Interviewer: The target is a GAF domain-containing protein: MTKAQDYRLTNAQLEAIIGDETNLIANLSNAAALLFENLKDINWSGFYLFEEASGELVLGPFQGKVACIRIPVGRGVCGTAFQKKESLFVNDVHEFPGHIACDARSQSEIVIPLEKNGKIIGVLDIDAPIKARFDQEDQEHLETFVQLLLKNSSL

The starting minibinder is: MEDFSIEELEKFIDALQRYAKLLSFIPPDEMVGGGVTKLQRSRRIAAYIEEAQRILARKKAAQ

The two are predicted to dock like this:
């Protein structure tokens, strides 16, 4: 299957499975599982959620190996994408200034802000064990995936 | 889903069938979130599966 076919399948499964469910954590949990099942050559998919009390990103639902629990805003790929409110993909994580190595196997990464109605609540983070796994096509599809995910979720 | 390939339809059906199996362990009138009972959720999931199976059968017959 092509990359575009993987994403349209994953989007269709997401819509069917989350349906009218509004619980954010439940929907994030199944979203991470669908991405982990369907995307080729990834080793981690999951979410970091902004904790207002600490001003940090905190580990949310995910699939893969154990990960960093807290990421400061502005640090690493996730912290930078959250701070800038912009999607970001990195061809080689070891060349990214301020990279936080949560899994030694990860070579490339893509991060998509979780934003609804101008409010950013966290990020979607996906790691791959090969370099340059992600490109602009992945970014556009994952932005669509996040829009579908947040459509019915209560923030 | 009309333009999904056979492989895409098979993967879609597989994921939803696994979810439907999990729902089958819940009593039909038990609440399962989102303001719905297990029976209501199961009917919606079954409808997705049935539509995908119908399209898949048509595409396989055309091979």
């Amino acid at each position: 299957m092509t990359k575009a076919q993987d994403y349209r399948l994953t989007n269709a499964q997401l819509e069917a499975i989350i349906g009218d469910e509004t619980n954010l954590i439940a929907n994030l949990s199944n979203a991470a599982a669908l991405l982990f099942e369907n995307l080729k050559d990834i080793n981690w998919s999951g979410f970091y959620l902004f904790e207002e009390a600490s001003g940090e990103l905190v580990l949310g639902p995910f699939q893969g190996k154990v990960a960093c629990i807290r990421i400061p805003v502005g640090r690493g790929v996730c912290g930078t994408a959250f701070q800038k409110k912009e999607s970001l993909f990195v061809n080689d994580v070891h060349e990214f200034p301020g990279h936080i190595a949560c899994d030694a196997r990860s070579q490339s990464e893509i991060v998509i802000p979780l934003e609804k109605n101008g409010k950013i609540i966290g990020v979607l983070d996906i790691d791959a064990p090969i370099k340059a796994r992600f490109d602009q096509e992945d970014q556009e599809h994952l932005e669509t995936f996040v829009q579908l995910l947040l459509k019915n979720s209560s923030l | 889903m009309e333009d999904f390939s056979i492989e895409e339809l098979e993967k879609f059906i597989d994921a939803l069938q696994r979810y439907a199996k999990l729902l089958s362990f819940i009593p039909p009138d038990e609440m399962v979130g989102g303001g719905v009972t297990k029976l209501q959720r199961s009917r919606r999931i079954a409808a997705y599966i049935e539509e995908a199976q119908r399209i898949l059968a048509r595409k396989k017959a055309a091979q």

Designer: Every structure and every shift in binding here is a computer prediction, not a measurement.

Interviewer: How does p.Leu16Tyr affect the binder's recognition of the target?

Designer: Predicted recognition suffers badly. Binder Leu16, in the first helix, rests against target Ala16 and Ile17. With tyrosine, no reliable binding arrangement emerges, perhaps because the larger, rigid ring cannot fit that nonpolar patch.

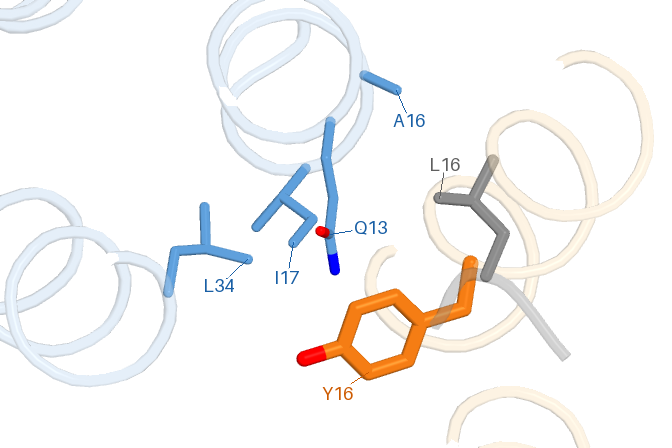
The change p.Leu16Tyr near target Ala16 and Ile17, with the old side chain gray, the new one orange and target residues blue. Dashes in these pictures mark polar contacts in a single prediction; only those that persist from model to model count as bonds in the text.

Interviewer: Would p.Phe12Leu tighten or loosen the grip?

Designer: Loosen it greatly, the prediction says. In the binder's first helix, Phe12 spans target Leu9, Ala12, Gln13 and Ala16. Leucine leaves the binder's placement uncertain, suggesting that hydrophobicity cannot substitute for the ring's broad face.

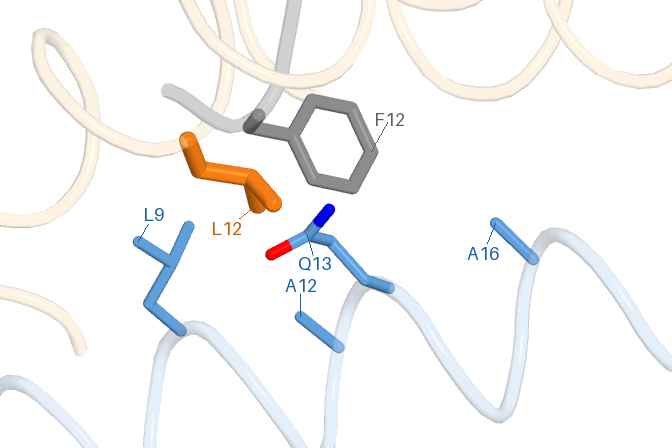
The change p.Phe12Leu beside target Leu9, Ala12, Gln13 and Ala16.

Interviewer: Classify binding with p.Glu7Ser as increased, decreased or unchanged.

Designer: Decreased, as modelled. Binder Glu7, early in the first helix, lies against target Met1. The shorter serine only grazes it.

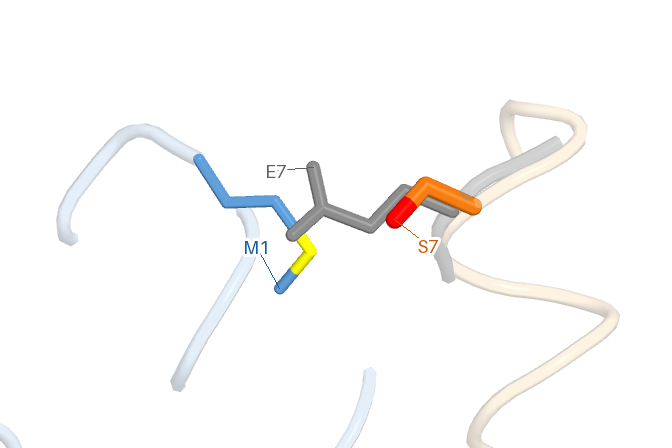
The change p.Glu7Ser beside target Met1.

Interviewer: Is the binder improved by p.Ala15Leu?

Designer: It appears so, with a large predicted gain. In the first helix, binder Ala15 touches only target Gln13. Leucine keeps that contact and reaches target Leu34, plausibly burying more nonpolar surface, although binder Leu16 loses touch with target Ile17. This variant becomes the reference.

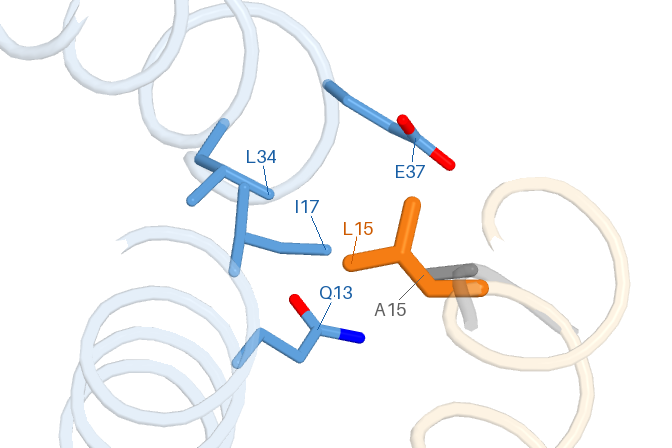
The change p.Ala15Leu near target Gln13, Ile17, Leu34 and Glu37.

Interviewer: How would binding shift with p.Phe4Leu and p.Tyr19Ile together?

Designer: It is expected to weaken sharply. Binder Phe4, in the opening loop, covers target Arg8 and Ala12, while binder Tyr19, in the first helix, meets target Ile17. Without these rings, no dependable complex is predicted. Either loss, or both, could be responsible.

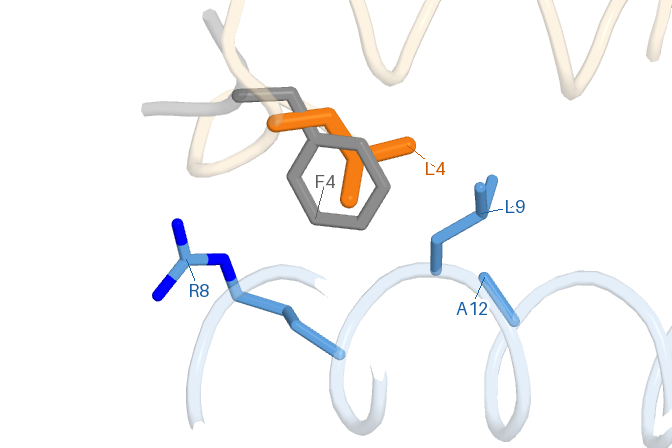
The change p.Phe4Leu near target Arg8, Leu9 and Ala12.

Interviewer: What does p.Glu8Ser do to recognition?

Designer: Recognition suffers in the prediction. Glu8, in the binder's first helix, touches target Met1, hydrogen-bonds to target Gln5 and forms a salt bridge with target Arg8. Short, neutral serine makes neither bond, and binder Asp3 loses its backbone hydrogen bond to that arginine. Binder Leu16 regains target Ile17, apparently too little to compensate.

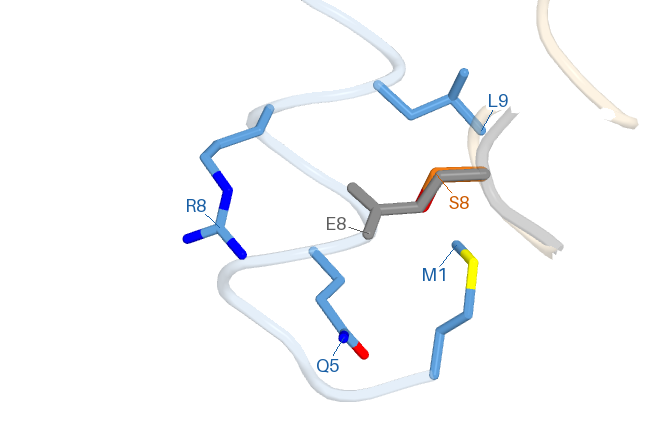
The change p.Glu8Ser near target Met1, Gln5, Arg8 and Leu9.

Interviewer: Would p.Glu7Asp make the grip tighter or looser?

Designer: Looser, by prediction. Aspartate keeps the charge and still touches target Met1, so the contacts don't explain it. Since serine also falls short, glutamate's length or its greater taste for helices may matter.

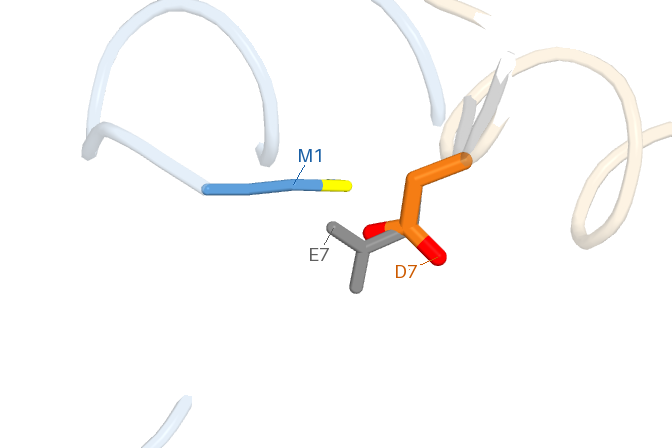
The change p.Glu7Asp beside target Met1.

Interviewer: Is binding increased, decreased or unchanged with p.Gly34His?

Designer: Essentially unchanged, as computed. Gly34, in the binder's connecting loop, has no lasting target contact, and histidine merely brushes target Thr22. Binder Leu16 recovers target Ile17 without evident benefit, so the reference stays.

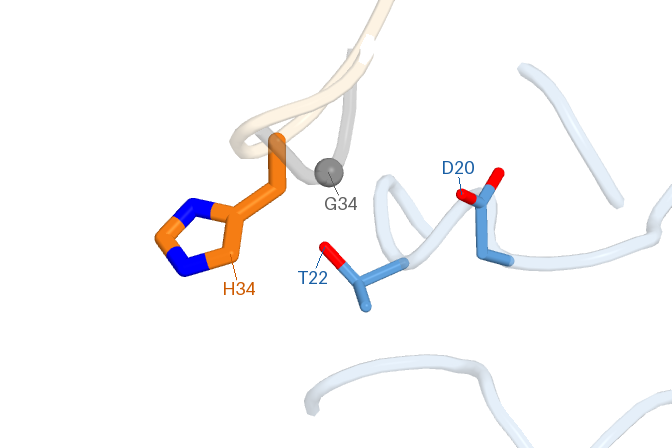
The change p.Gly34His near target Asp20 and Thr22.

Interviewer: Do p.Glu8Arg and p.Val32Ile together improve the binder?

Designer: It appears not; predicted binding worsens greatly. The new arginine bonds to target Gln5, Asp6 and the Thr2 backbone, but the salt bridge to target Arg8 disappears, as does binder Asp3's bond to it. Binder loop position 32 makes no lasting target contact either way. I suspect the charge reversal, though this pair cannot isolate it.

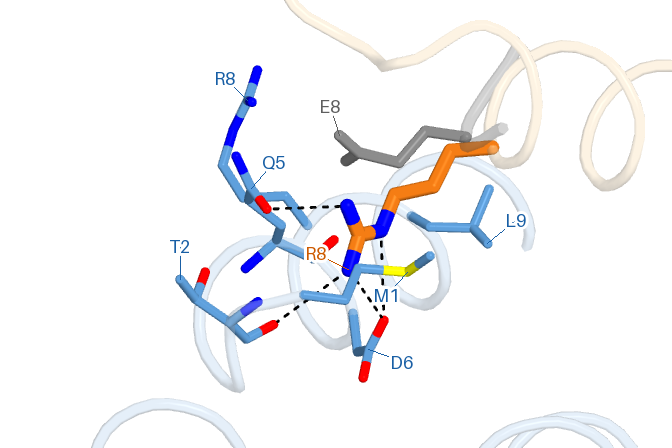
The change p.Glu8Arg near target Thr2, Gln5, Asp6 and Arg8.

Interviewer: How would binding shift if the binder took on p.Tyr48Leu?

Designer: It is predicted to stay about level. Both side chains reach target Ala16 from the second helix, and with leucine, binder Ile45 settles against it too. The ring seems dispensable, but the reference keeps it.

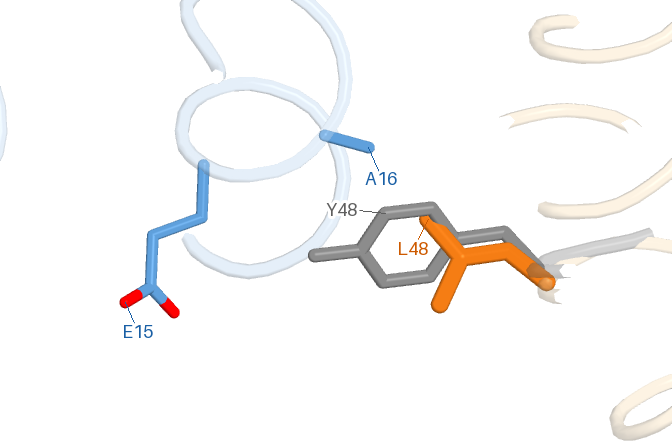
The change p.Tyr48Leu near target Glu15 and Ala16.

Interviewer: Help me understand the effect of p.Phe12Ala on recognition.

Designer: Modelled recognition suffers severely. A methyl group cannot cover the stretch from target Leu9 to Ala16, and no convincing complex emerges. As with leucine, the missing ring is the likely cause.

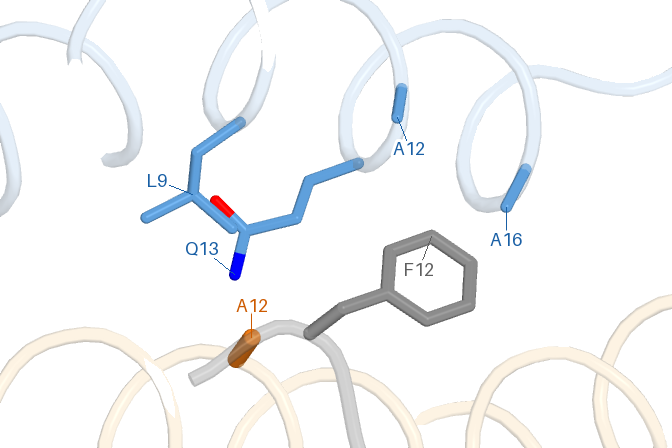
The change p.Phe12Ala beside target Leu9, Ala12, Gln13 and Ala16.

Interviewer: Does p.Arg44Met tighten or loosen the grip?

Designer: It is expected to loosen it. From the second helix, binder Arg44 hydrogen-bonds to the backbone of target Ala16. Methionine is long but cannot donate that bond, and it only skims target Asp20.

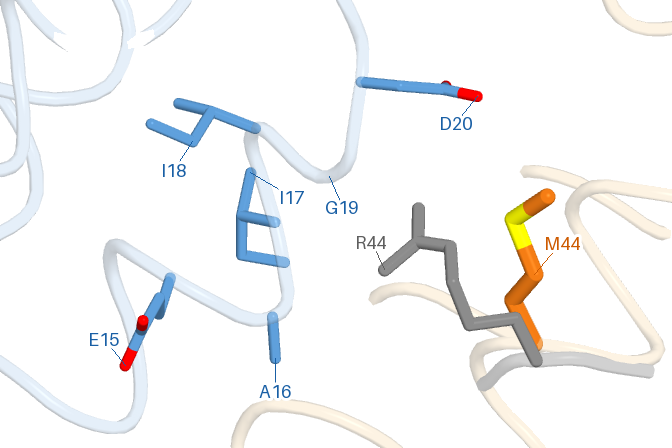
The change p.Arg44Met near target Ala16, Gly19 and Asp20.

Interviewer: How would you classify binding with p.Arg18Gln plus p.Gly34Asn?

Designer: Increased, in the prediction. Gln18, in the binder's first helix, gives up arginine's salt bridge to target Glu37, and binder Asn34 just grazes target Thr22. Elsewhere, binder Leu15 leaves target Leu34, but binder Leu16 regains target Ile17, and binder Val36 and Arg41 close against target Asp20. The binder may be reseating toward that loop, though neither change can be credited alone. This becomes the reference.

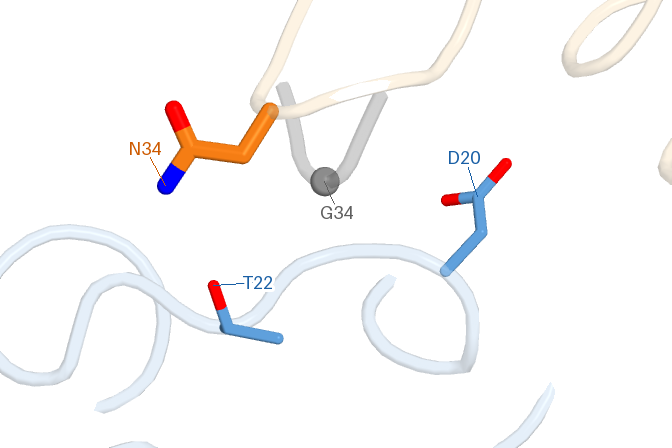
The change p.Gly34Asn near target Asp20 and Thr22.

Interviewer: Is the binder better with p.Val36Ala?

Designer: It appears not; computed binding worsens. Binder loop residue Val36 leans on target Asp20, which alanine cannot reach. Binder Leu16, Arg41 and Arg44 also lose contacts, so valine may steady the surrounding interface.

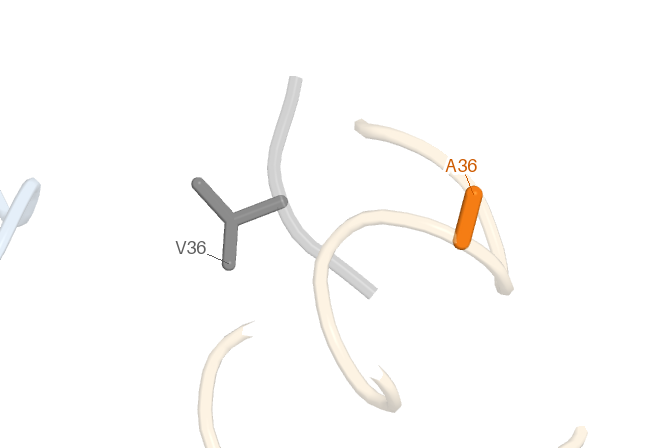
The change p.Val36Ala, with the old binder laid onto the new pose and no target residue close enough to draw.

Interviewer: Which way would p.Leu16Phe shift binding?

Designer: Toward much weaker predicted binding. Leucine's fit against target Ala16 and Ile17 gives way to an uncertain placement of the binder. Phenylalanine lacks tyrosine's hydroxyl yet fares poorly too, pointing to the ring's bulk or shape.

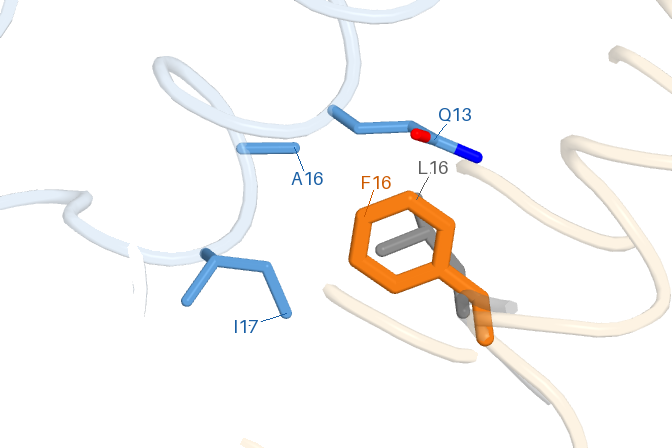
The change p.Leu16Phe near target Gln13, Ala16 and Ile17.

Interviewer: And how does p.Ile45Leu affect recognition?

Designer: It suffers heavily in the model. Either side chain, in the binder's second helix, scarcely meets target Ala16. Yet binder Leu16 loses target Ile17, and binder Arg41 and Arg44 no longer nestle against target Asp20. Isoleucine's branching may hold the binder's helices in position.

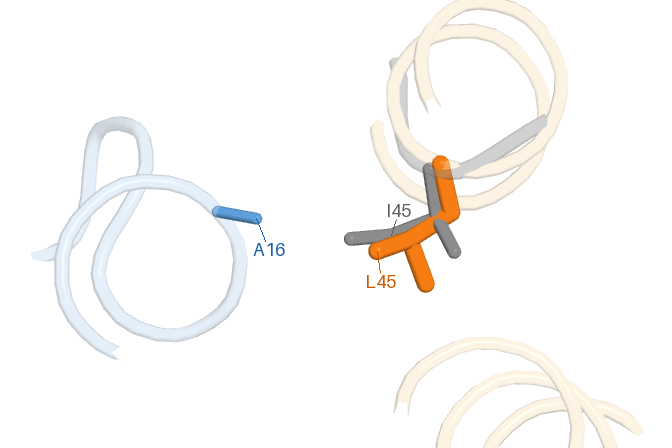
The change p.Ile45Leu near target Ala16.

Interviewer: Would the grip tighten or loosen with p.Arg44Ser?

Designer: It would loosen considerably, as predicted. In this reference, binder Arg44 bonds to the target Ala16 backbone, lies against target Gly19 and forms a salt bridge with target Asp20. Serine does none of this, and binder Leu16, Val36 and Arg41 lose contacts too. A new bond from binder Asn34 to the target Asp20 backbone apparently cannot compensate.

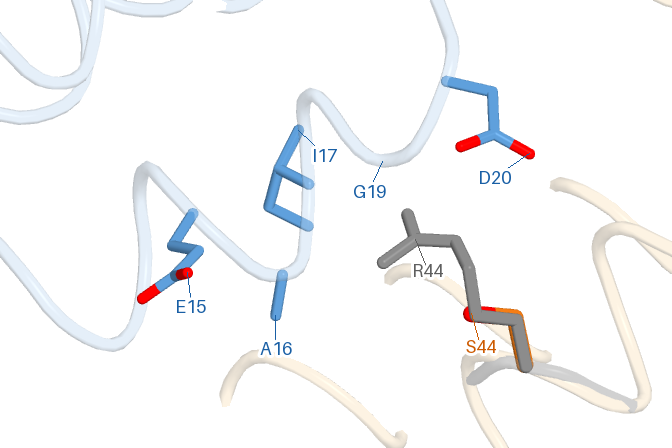
The change p.Arg44Ser near target Ala16, Gly19 and Asp20.

Interviewer: Classify binding with p.Phe4Leu and p.Arg44Glu together.

Designer: Greatly decreased, as modelled. Binder Leu4 keeps target Arg8 but loses the ring's contacts with target Leu9 and Ala12. Binder Glu44 puts a negative charge beside target Asp20, replacing attraction with likely repulsion. Binder Arg41 picks up bonds to the target backbone, but other contacts fall away. Both changes could contribute.

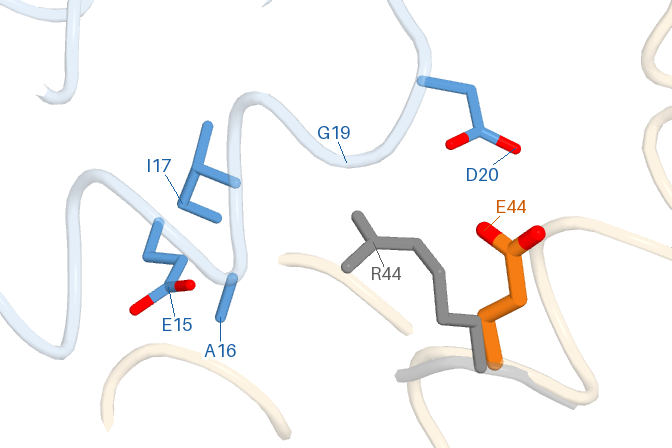
The change p.Arg44Glu near target Ala16, Gly19 and Asp20.

Interviewer: Which design comes out best, and what does this target want?

Designer: The best carries p.Ala15Leu, p.Arg18Gln and p.Gly34Asn, with a confidently modelled interface and far better predicted binding than the start.

Its sequence is: MEDFSIEELEKFIDLLQQYAKLLSFIPPDEMVGNGVTKLQRSRRIAAYIEEAQRILARKKAAQ

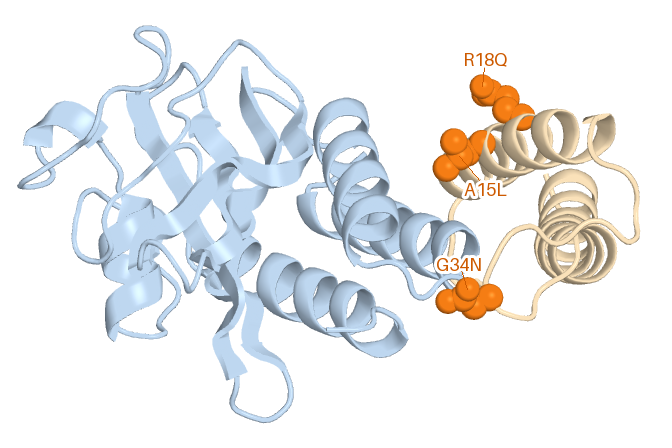
The whole final complex, with the target pale blue, the binder pale orange and side chains that differ from the start as orange spheres.

Designer: Along the target helix from Leu9 to Ile17, the predictions favor a fitted nonpolar surface on the binder: a broad ring at Phe12 and leucines at 15 and 16. Binder Phe4 and Tyr19 flank it and seem worth keeping, though they change only in pairs of substitutions.

At either end, they favor complementary charge: binder Glu8 facing target Gln5 and Arg8, and binder Arg41 and Arg44 facing target Asp20. Binder Glu7, Val36 and Ile45 appear to support the fit, and Gln18 with Asn34 is favored as a pair. Binder position 48 accepts leucine as well as tyrosine.

They argue against rings at binder position 16, smaller side chains at 7, 12 or 36, leucine at 45, and removing or reversing the charges at 8 and 44.